# Side-Chain Replacements in a Minibinder Against a Streptomyces Acyl Carrier Protein

The starting design is an 88-residue minibinder that rests its fourth and fifth helices against a largely helical face of an acyl carrier protein from Streptomyces.

Target sequence: MSTRDRETRVSEKAIVESVAEIVEEVTGIPAGQVTPEKHLIEDLDIDSLALIEVAVAVGEKFKVELSDDELKELHTVGDVVERVRKATITA

Starting design: SYARKEIEKAIRLAENSKSPKEYYKKVVNYFGPSFSRFEKVVEEYAKVSPRGRRRLKLFRKLFKKGPKSELFQEFLFALALALKKQFQ

All structures and binding effects described here are computed, not measured, and may be mistaken.

The target presents a hydrophobic patch, Leu49, Ile52 and Val56, bordered by acidic residues. From binder helix 5, Leu71 and Phe75 cover Ile52, while Phe75 and Ala78 meet Leu49. From helix 4, Leu58 lies against target Glu53 and Val56, Arg55 and Lys61 form salt bridges with target Glu53 and Glu60 respectively, and Arg54 hydrogen-bonds to the backbone of target Glu25. Each mutant is made from, and compared with, the best design so far, called the incumbent.

## 1. Glu70Ala + Leu71Arg

With Glu70Ala + Leu71Arg, the binder is predicted to end up binding about as well as before. Ala70 removes a negative charge near target Asp68. Arg71 forms a salt bridge with that aspartate and a hydrogen bond to the backbone of target Leu66, but gives up leucine's packing against Ile52. Binder Lys61 also stops packing against Glu60. Gains and losses may cancel, and the starting design remains the incumbent.

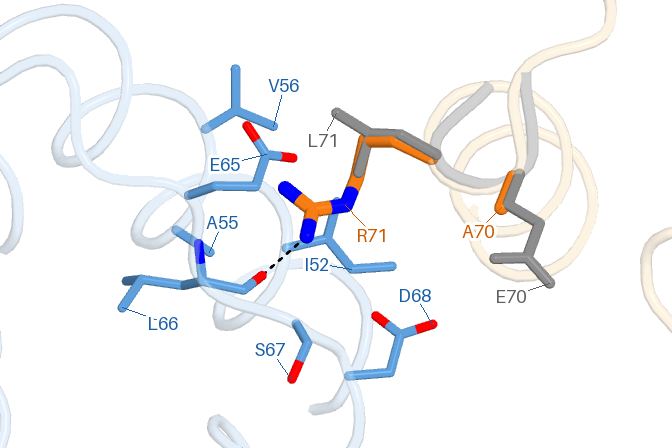
Glu70Ala + Leu71Arg near target Ile52, Leu66 and Asp68, with the old binder laid onto the new pose, old side chains gray, new ones orange and target residues blue. Here and below, any dashes link polar atoms that lie close in one sampled model; the text counts only contacts that most of the models share.

## 2. Gly66Asp + Glu70Lys

The Gly66Asp + Glu70Lys variant is expected to bind the target better. Asp66, in a binder loop, makes no lasting contact, like the glycine before it. Lys70 rests against target Asp68, and binder Lys65 gains a salt bridge with target Glu65. Reversing a repulsive charge is a plausible cause, although neither replacement is tested alone. Both are carried forward in the new incumbent.

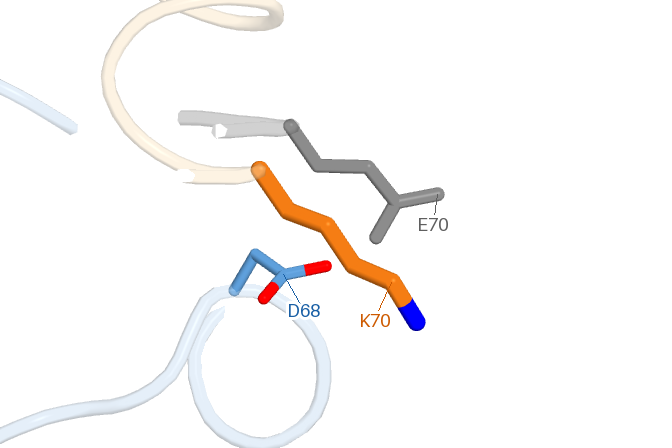
Glu70Lys beside target Asp68.

## 3. Arg54Lys + Leu71Arg

In the predictions, the Arg54Lys + Leu71Arg mutant looks like a step backward. In the incumbent, Arg54 lies against target Val26, hydrogen-bonds to its backbone and pairs with Glu53. Lys54 trades these for a backbone hydrogen bond and salt bridge with target Glu25. Arg71 again exchanges target Ile52 for Leu66 and Asp68. The new polar contacts apparently fail to repay the losses.

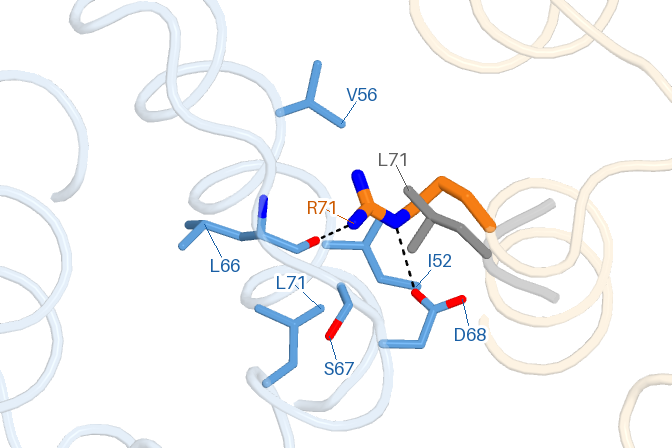
Leu71Arg among target Ile52, Val56, Leu66 and Asp68.

## 4. Phe75Val + Ala78Ser

Under Phe75Val + Ala78Ser, predicted affinity for the target goes down. Both helix 5 positions still meet target Leu49, and Val75 still reaches Ile52, though binder Leu58 loses contact with Glu53. Valine is smaller than phenylalanine and serine more polar than alanine, so the pair may cover the hydrophobic patch less effectively.

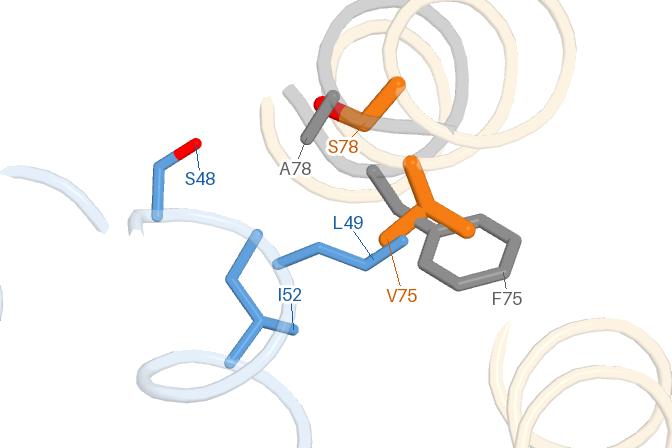
Phe75Val + Ala78Ser with target Ser48, Leu49 and Ile52.

## 5. Glu74Gly + Ala78Gly

As for Glu74Gly + Ala78Gly, the modelled binder ends up binding worse. Gly74 removes a like charge near target Asp68 but only grazes Ile52, and Gly78 keeps little of alanine's contact with Leu49. Binder Arg55 also stops packing against Glu53. Lost packing and glycine's tendency to loosen a helix probably outweigh any electrostatic relief.

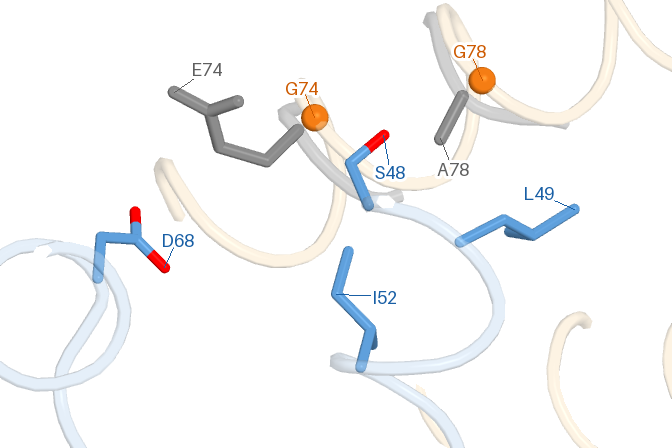
Glu74Gly + Ala78Gly with target Leu49, Ile52 and Asp68.

## 6. Asn29Lys

The Asn29Lys variant is predicted to bind the target about equally well. Position 29 lies on binder helix 2, where neither side chain holds a contact with the target. Positive charge added away from the acidic surface seems to offer little, and the incumbent stays.

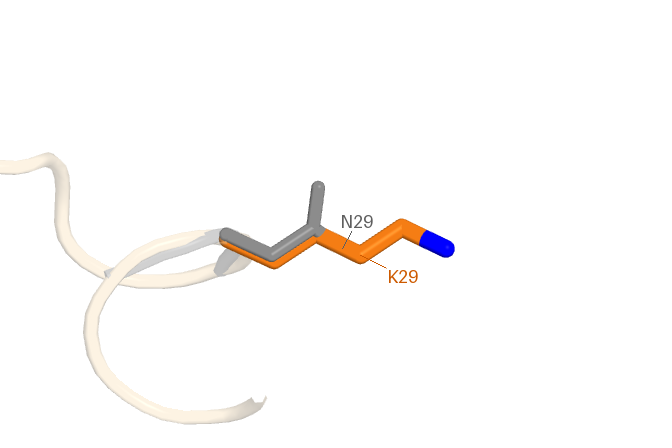
Asn29Lys, with no target residue near enough to draw.

## 7. Arg55His + Phe75Val

As modelled, the Arg55His + Phe75Val mutant looks like a large step backward. In the incumbent, Arg55 touches target Leu49 and pairs with Glu53, while Phe75 covers Leu49 and Ile52. The mutant cannot be placed reliably on the target, so its contacts are unknown, and the loss cannot be assigned to either replacement.

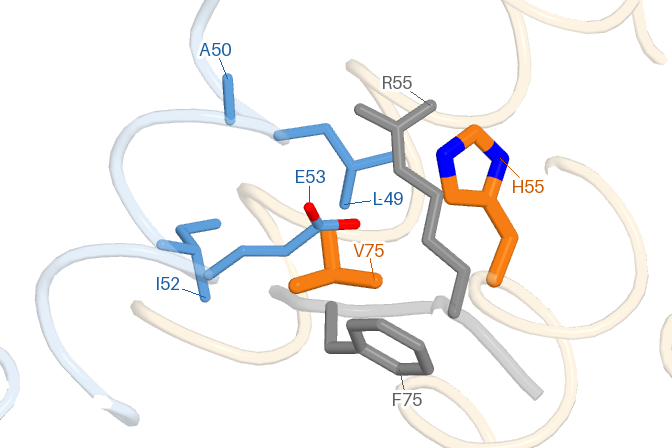
Arg55His + Phe75Val with target Leu49, Ile52 and Glu53.

## 8. Val27Ile

Under Val27Ile, computed affinity holds steady. The replacement adds a methylene group on binder helix 2, and neither residue engages the target, which fits a neutral result. It is not carried forward.

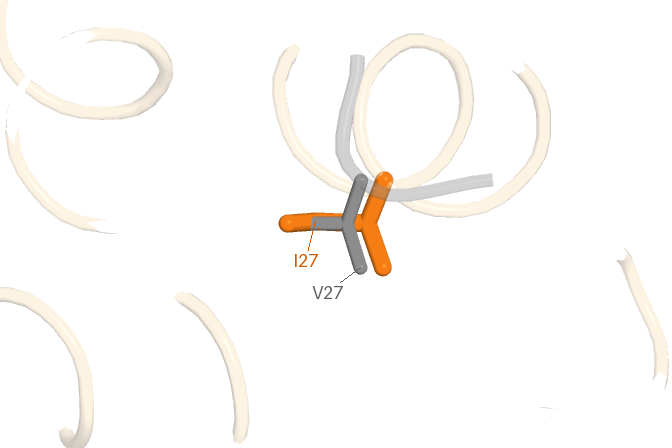
Val27Ile, with no target residue within drawing range.

## 9. Phe75Val + Leu79Glu

With Phe75Val + Leu79Glu, the binder is expected to end up binding far worse. The incumbent's Phe75 covers target Leu49 and Ile52, and Leu79, a helical turn away, brushes Leu49. No dependable arrangement emerges for the mutant complex. Shrinking a hydrophobic side chain while adding a carboxylate beside it plausibly suits neither the nonpolar patch nor its acidic border.

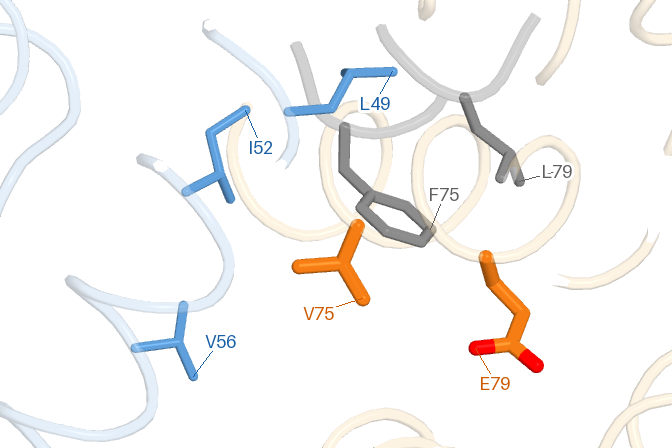
Phe75Val + Leu79Glu with target Leu49, Ile52 and Val56.

## 10. Leu79Asp

The Leu79Asp variant binds the target worse, according to the prediction. Aspartate, like leucine, only skims target Leu49, but binder Arg55 loses its contacts with Leu49 and Glu53. This indirect change suggests that Leu79 helps to position the binder's helices, a role that a short, charged side chain would fill poorly.

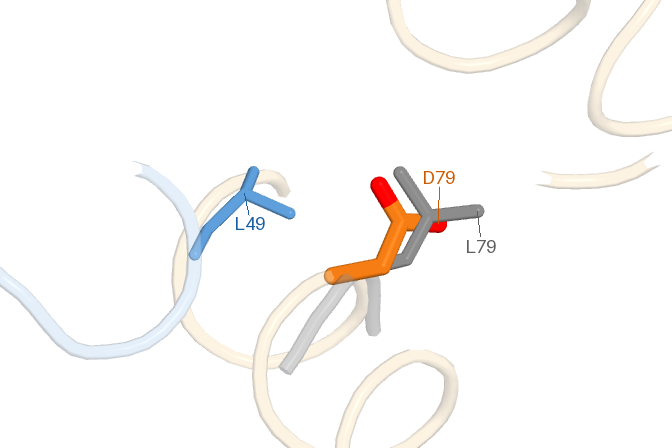
Leu79Asp beside target Leu49.

## 11. Arg54Ala

The Arg54Ala mutant looks like a setback for predicted binding. Alanine at this helix 4 position reaches neither target Val26 nor Glu53. Binder Arg51 takes over the backbone hydrogen bond and the salt bridge, but apparently does not compensate fully.

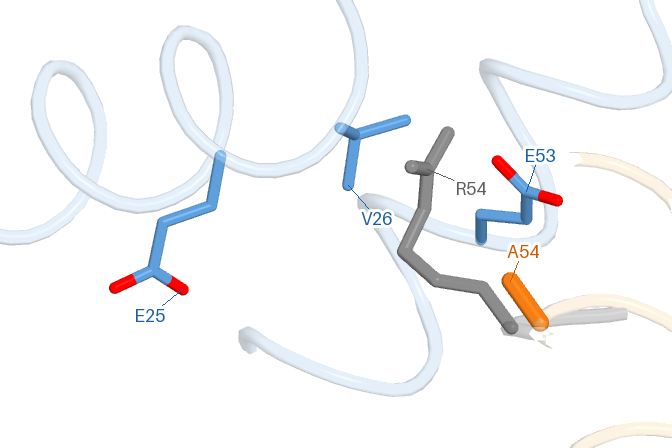
Arg54Ala with target Glu25, Val26 and Glu53.

## 12. Arg54Lys

Under Arg54Lys alone, modelled affinity falls. Lysine keeps the positive charge, yet exchanges arginine's contacts with target Val26 and Glu53 for a hydrogen bond to the Glu25 backbone. Charge therefore seems insufficient: the longer arginine, with its broad guanidinium group, can engage a backbone carbonyl and a carboxylate at once.

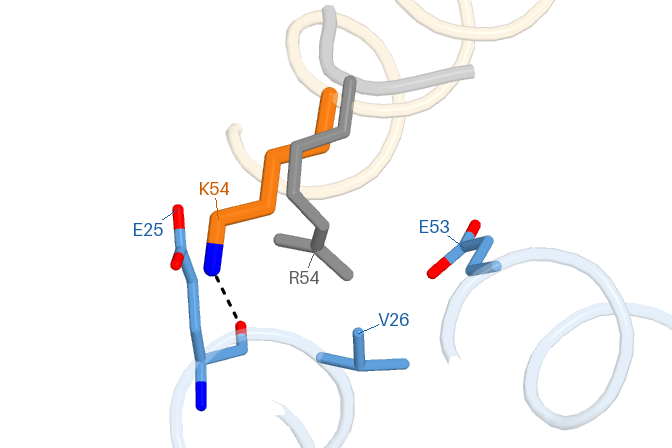
Arg54Lys with target Glu25, Val26 and Glu53.

## 13. Leu79Tyr

As for Leu79Tyr, the binder ends up with weaker predicted binding. Contact with target Leu49 remains marginal, while binder Phe75 comes away from Ile52. The bulky ring may displace its neighbor. Together with the aspartate result, this suggests that Leu79 supports the interface from its edge.

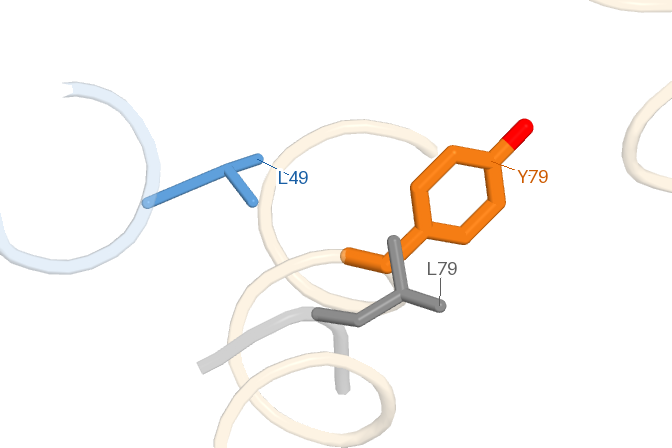
Leu79Tyr beside target Leu49.

## 14. Arg54Val

The Arg54Val variant is expected to bind the target far worse. Like alanine, valine loses the contacts with target Val26 and Glu53, but here binder Arg51 does not step in. That difference, and the poor fit of a β-branched residue in a helix, may explain the larger penalty.

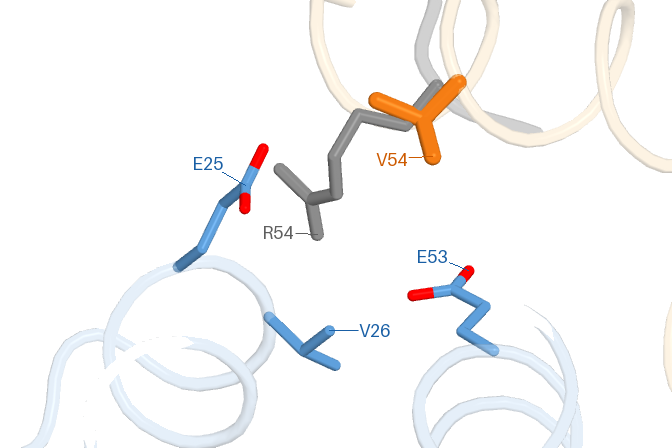
Arg54Val with target Glu25, Val26 and Glu53.

## 15. Leu58Tyr

The Leu58Tyr mutant looks like a major loss in computed affinity. Tyrosine lies against target Glu53 and Val56 just as leucine does, so the contacts do not explain the result. Possibly this helix 4 site lacks room for a rigid ring with a polar tip.

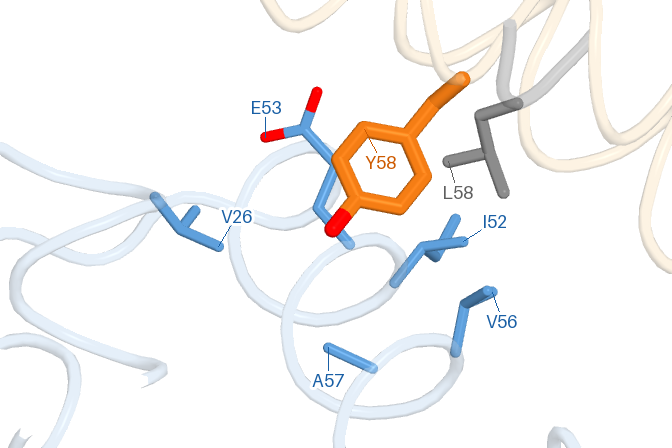
Leu58Tyr among target Val26, Ile52, Glu53 and Val56.

## 16. Lys61Pro + Phe75Met

Under Lys61Pro + Phe75Met, predicted affinity drops sharply. The incumbent's Lys61 pairs with target Glu60 and its Phe75 covers Leu49 and Ile52, whereas the mutant's position on the target is uncertain. Proline removes the charge and may distort helix 4, and methionine replaces a flat ring with a flexible chain. Either or both could be responsible.

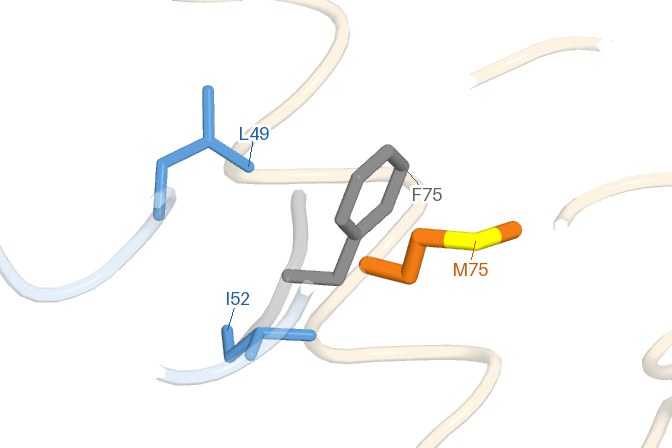
Phe75Met with target Leu49 and Ile52.

## 17. Phe75Trp

With Phe75Trp, the binder is predicted to end up binding far worse. Phenylalanine's fit over target Leu49 and Ile52 gives way to a complex too uncertain to interpret. Aromatic character alone appears insufficient, and the larger indole may not fit between the two proteins.

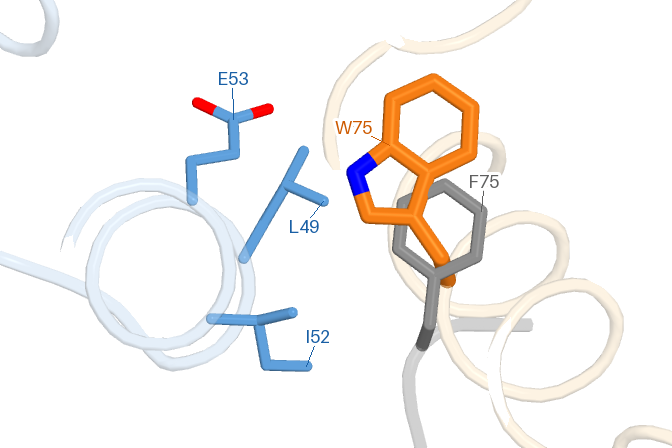
Phe75Trp with target Leu49, Ile52 and Glu53.

## 18. Arg55Ala

The Arg55Ala variant is expected to bind the target far better. Alanine gives up arginine's packing against target Leu49 and Glu53, along with the Glu53 salt bridge, and holds no contact itself. Binder Leu71 also leaves Ile52. However, binder Arg51 now lies against Leu49, and both Arg51 and binder Lys85 pair with target Asp47. The long Arg55 may have obstructed this arrangement, so even a salt-bridging residue can be worth removing. This mutant becomes the incumbent.

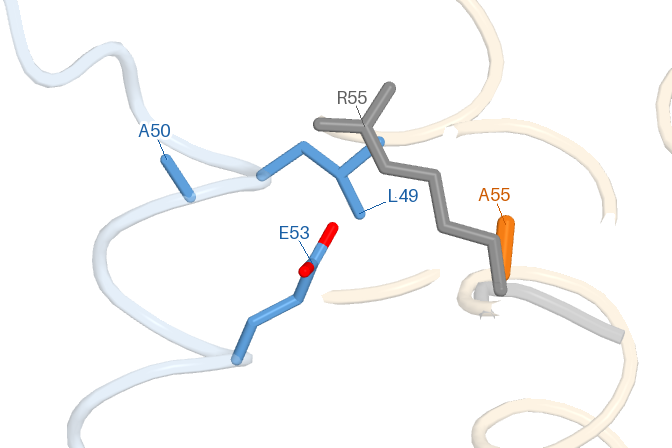
Arg55Ala with target Leu49, Ala50 and Glu53.

## The final design and the target's preferences

The best design overall carries Arg55Ala + Gly66Asp + Glu70Lys and is predicted to bind far better than the starting design, with a confidently modelled interface.

Final design: SYARKEIEKAIRLAENSKSPKEYYKKVVNYFGPSFSRFEKVVEEYAKVSPRGRRALKLFRKLFKKDPKSKLFQEFLFALALALKKQFQ

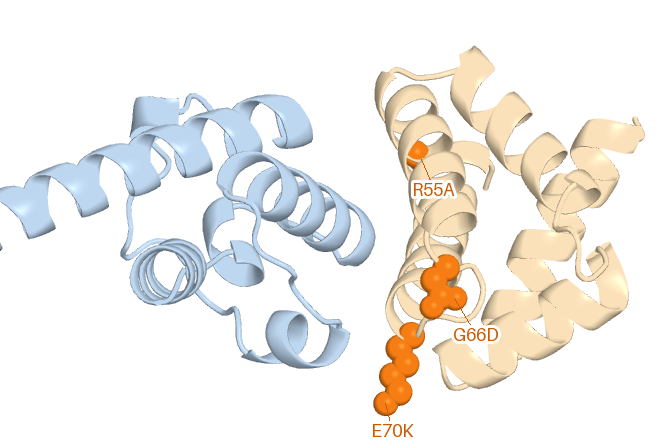
The whole final complex, with the target pale blue, the binder pale orange and side chains that differ from the start as orange spheres.

The predictions favor a closely fitted hydrophobic center over target Leu49, Ile52 and Val56, supplied by binder Leu58, Phe75 and Ala78, with Leu79 at its edge. Around it they favor positive side chains that reach particular acidic partners: binder Arg51 and Lys85 at target Asp47, Lys61 at Glu60, Lys65 at Glu65 and Lys70 beside Asp68. Binder position 54 does best with arginine, which spans target Val26 and Glu53 as lysine, alanine and valine do not. Position 55 does better with a small alanine, apparently leaving room for Arg51.

The same predictions argue against tyrosine at binder position 58, tryptophan at 75, and aspartate or tyrosine at 79. Valine or methionine at 75, serine at 78, glutamate at 79, and glycine or proline in the contacting helices also warrant caution, although they appear only in paired replacements.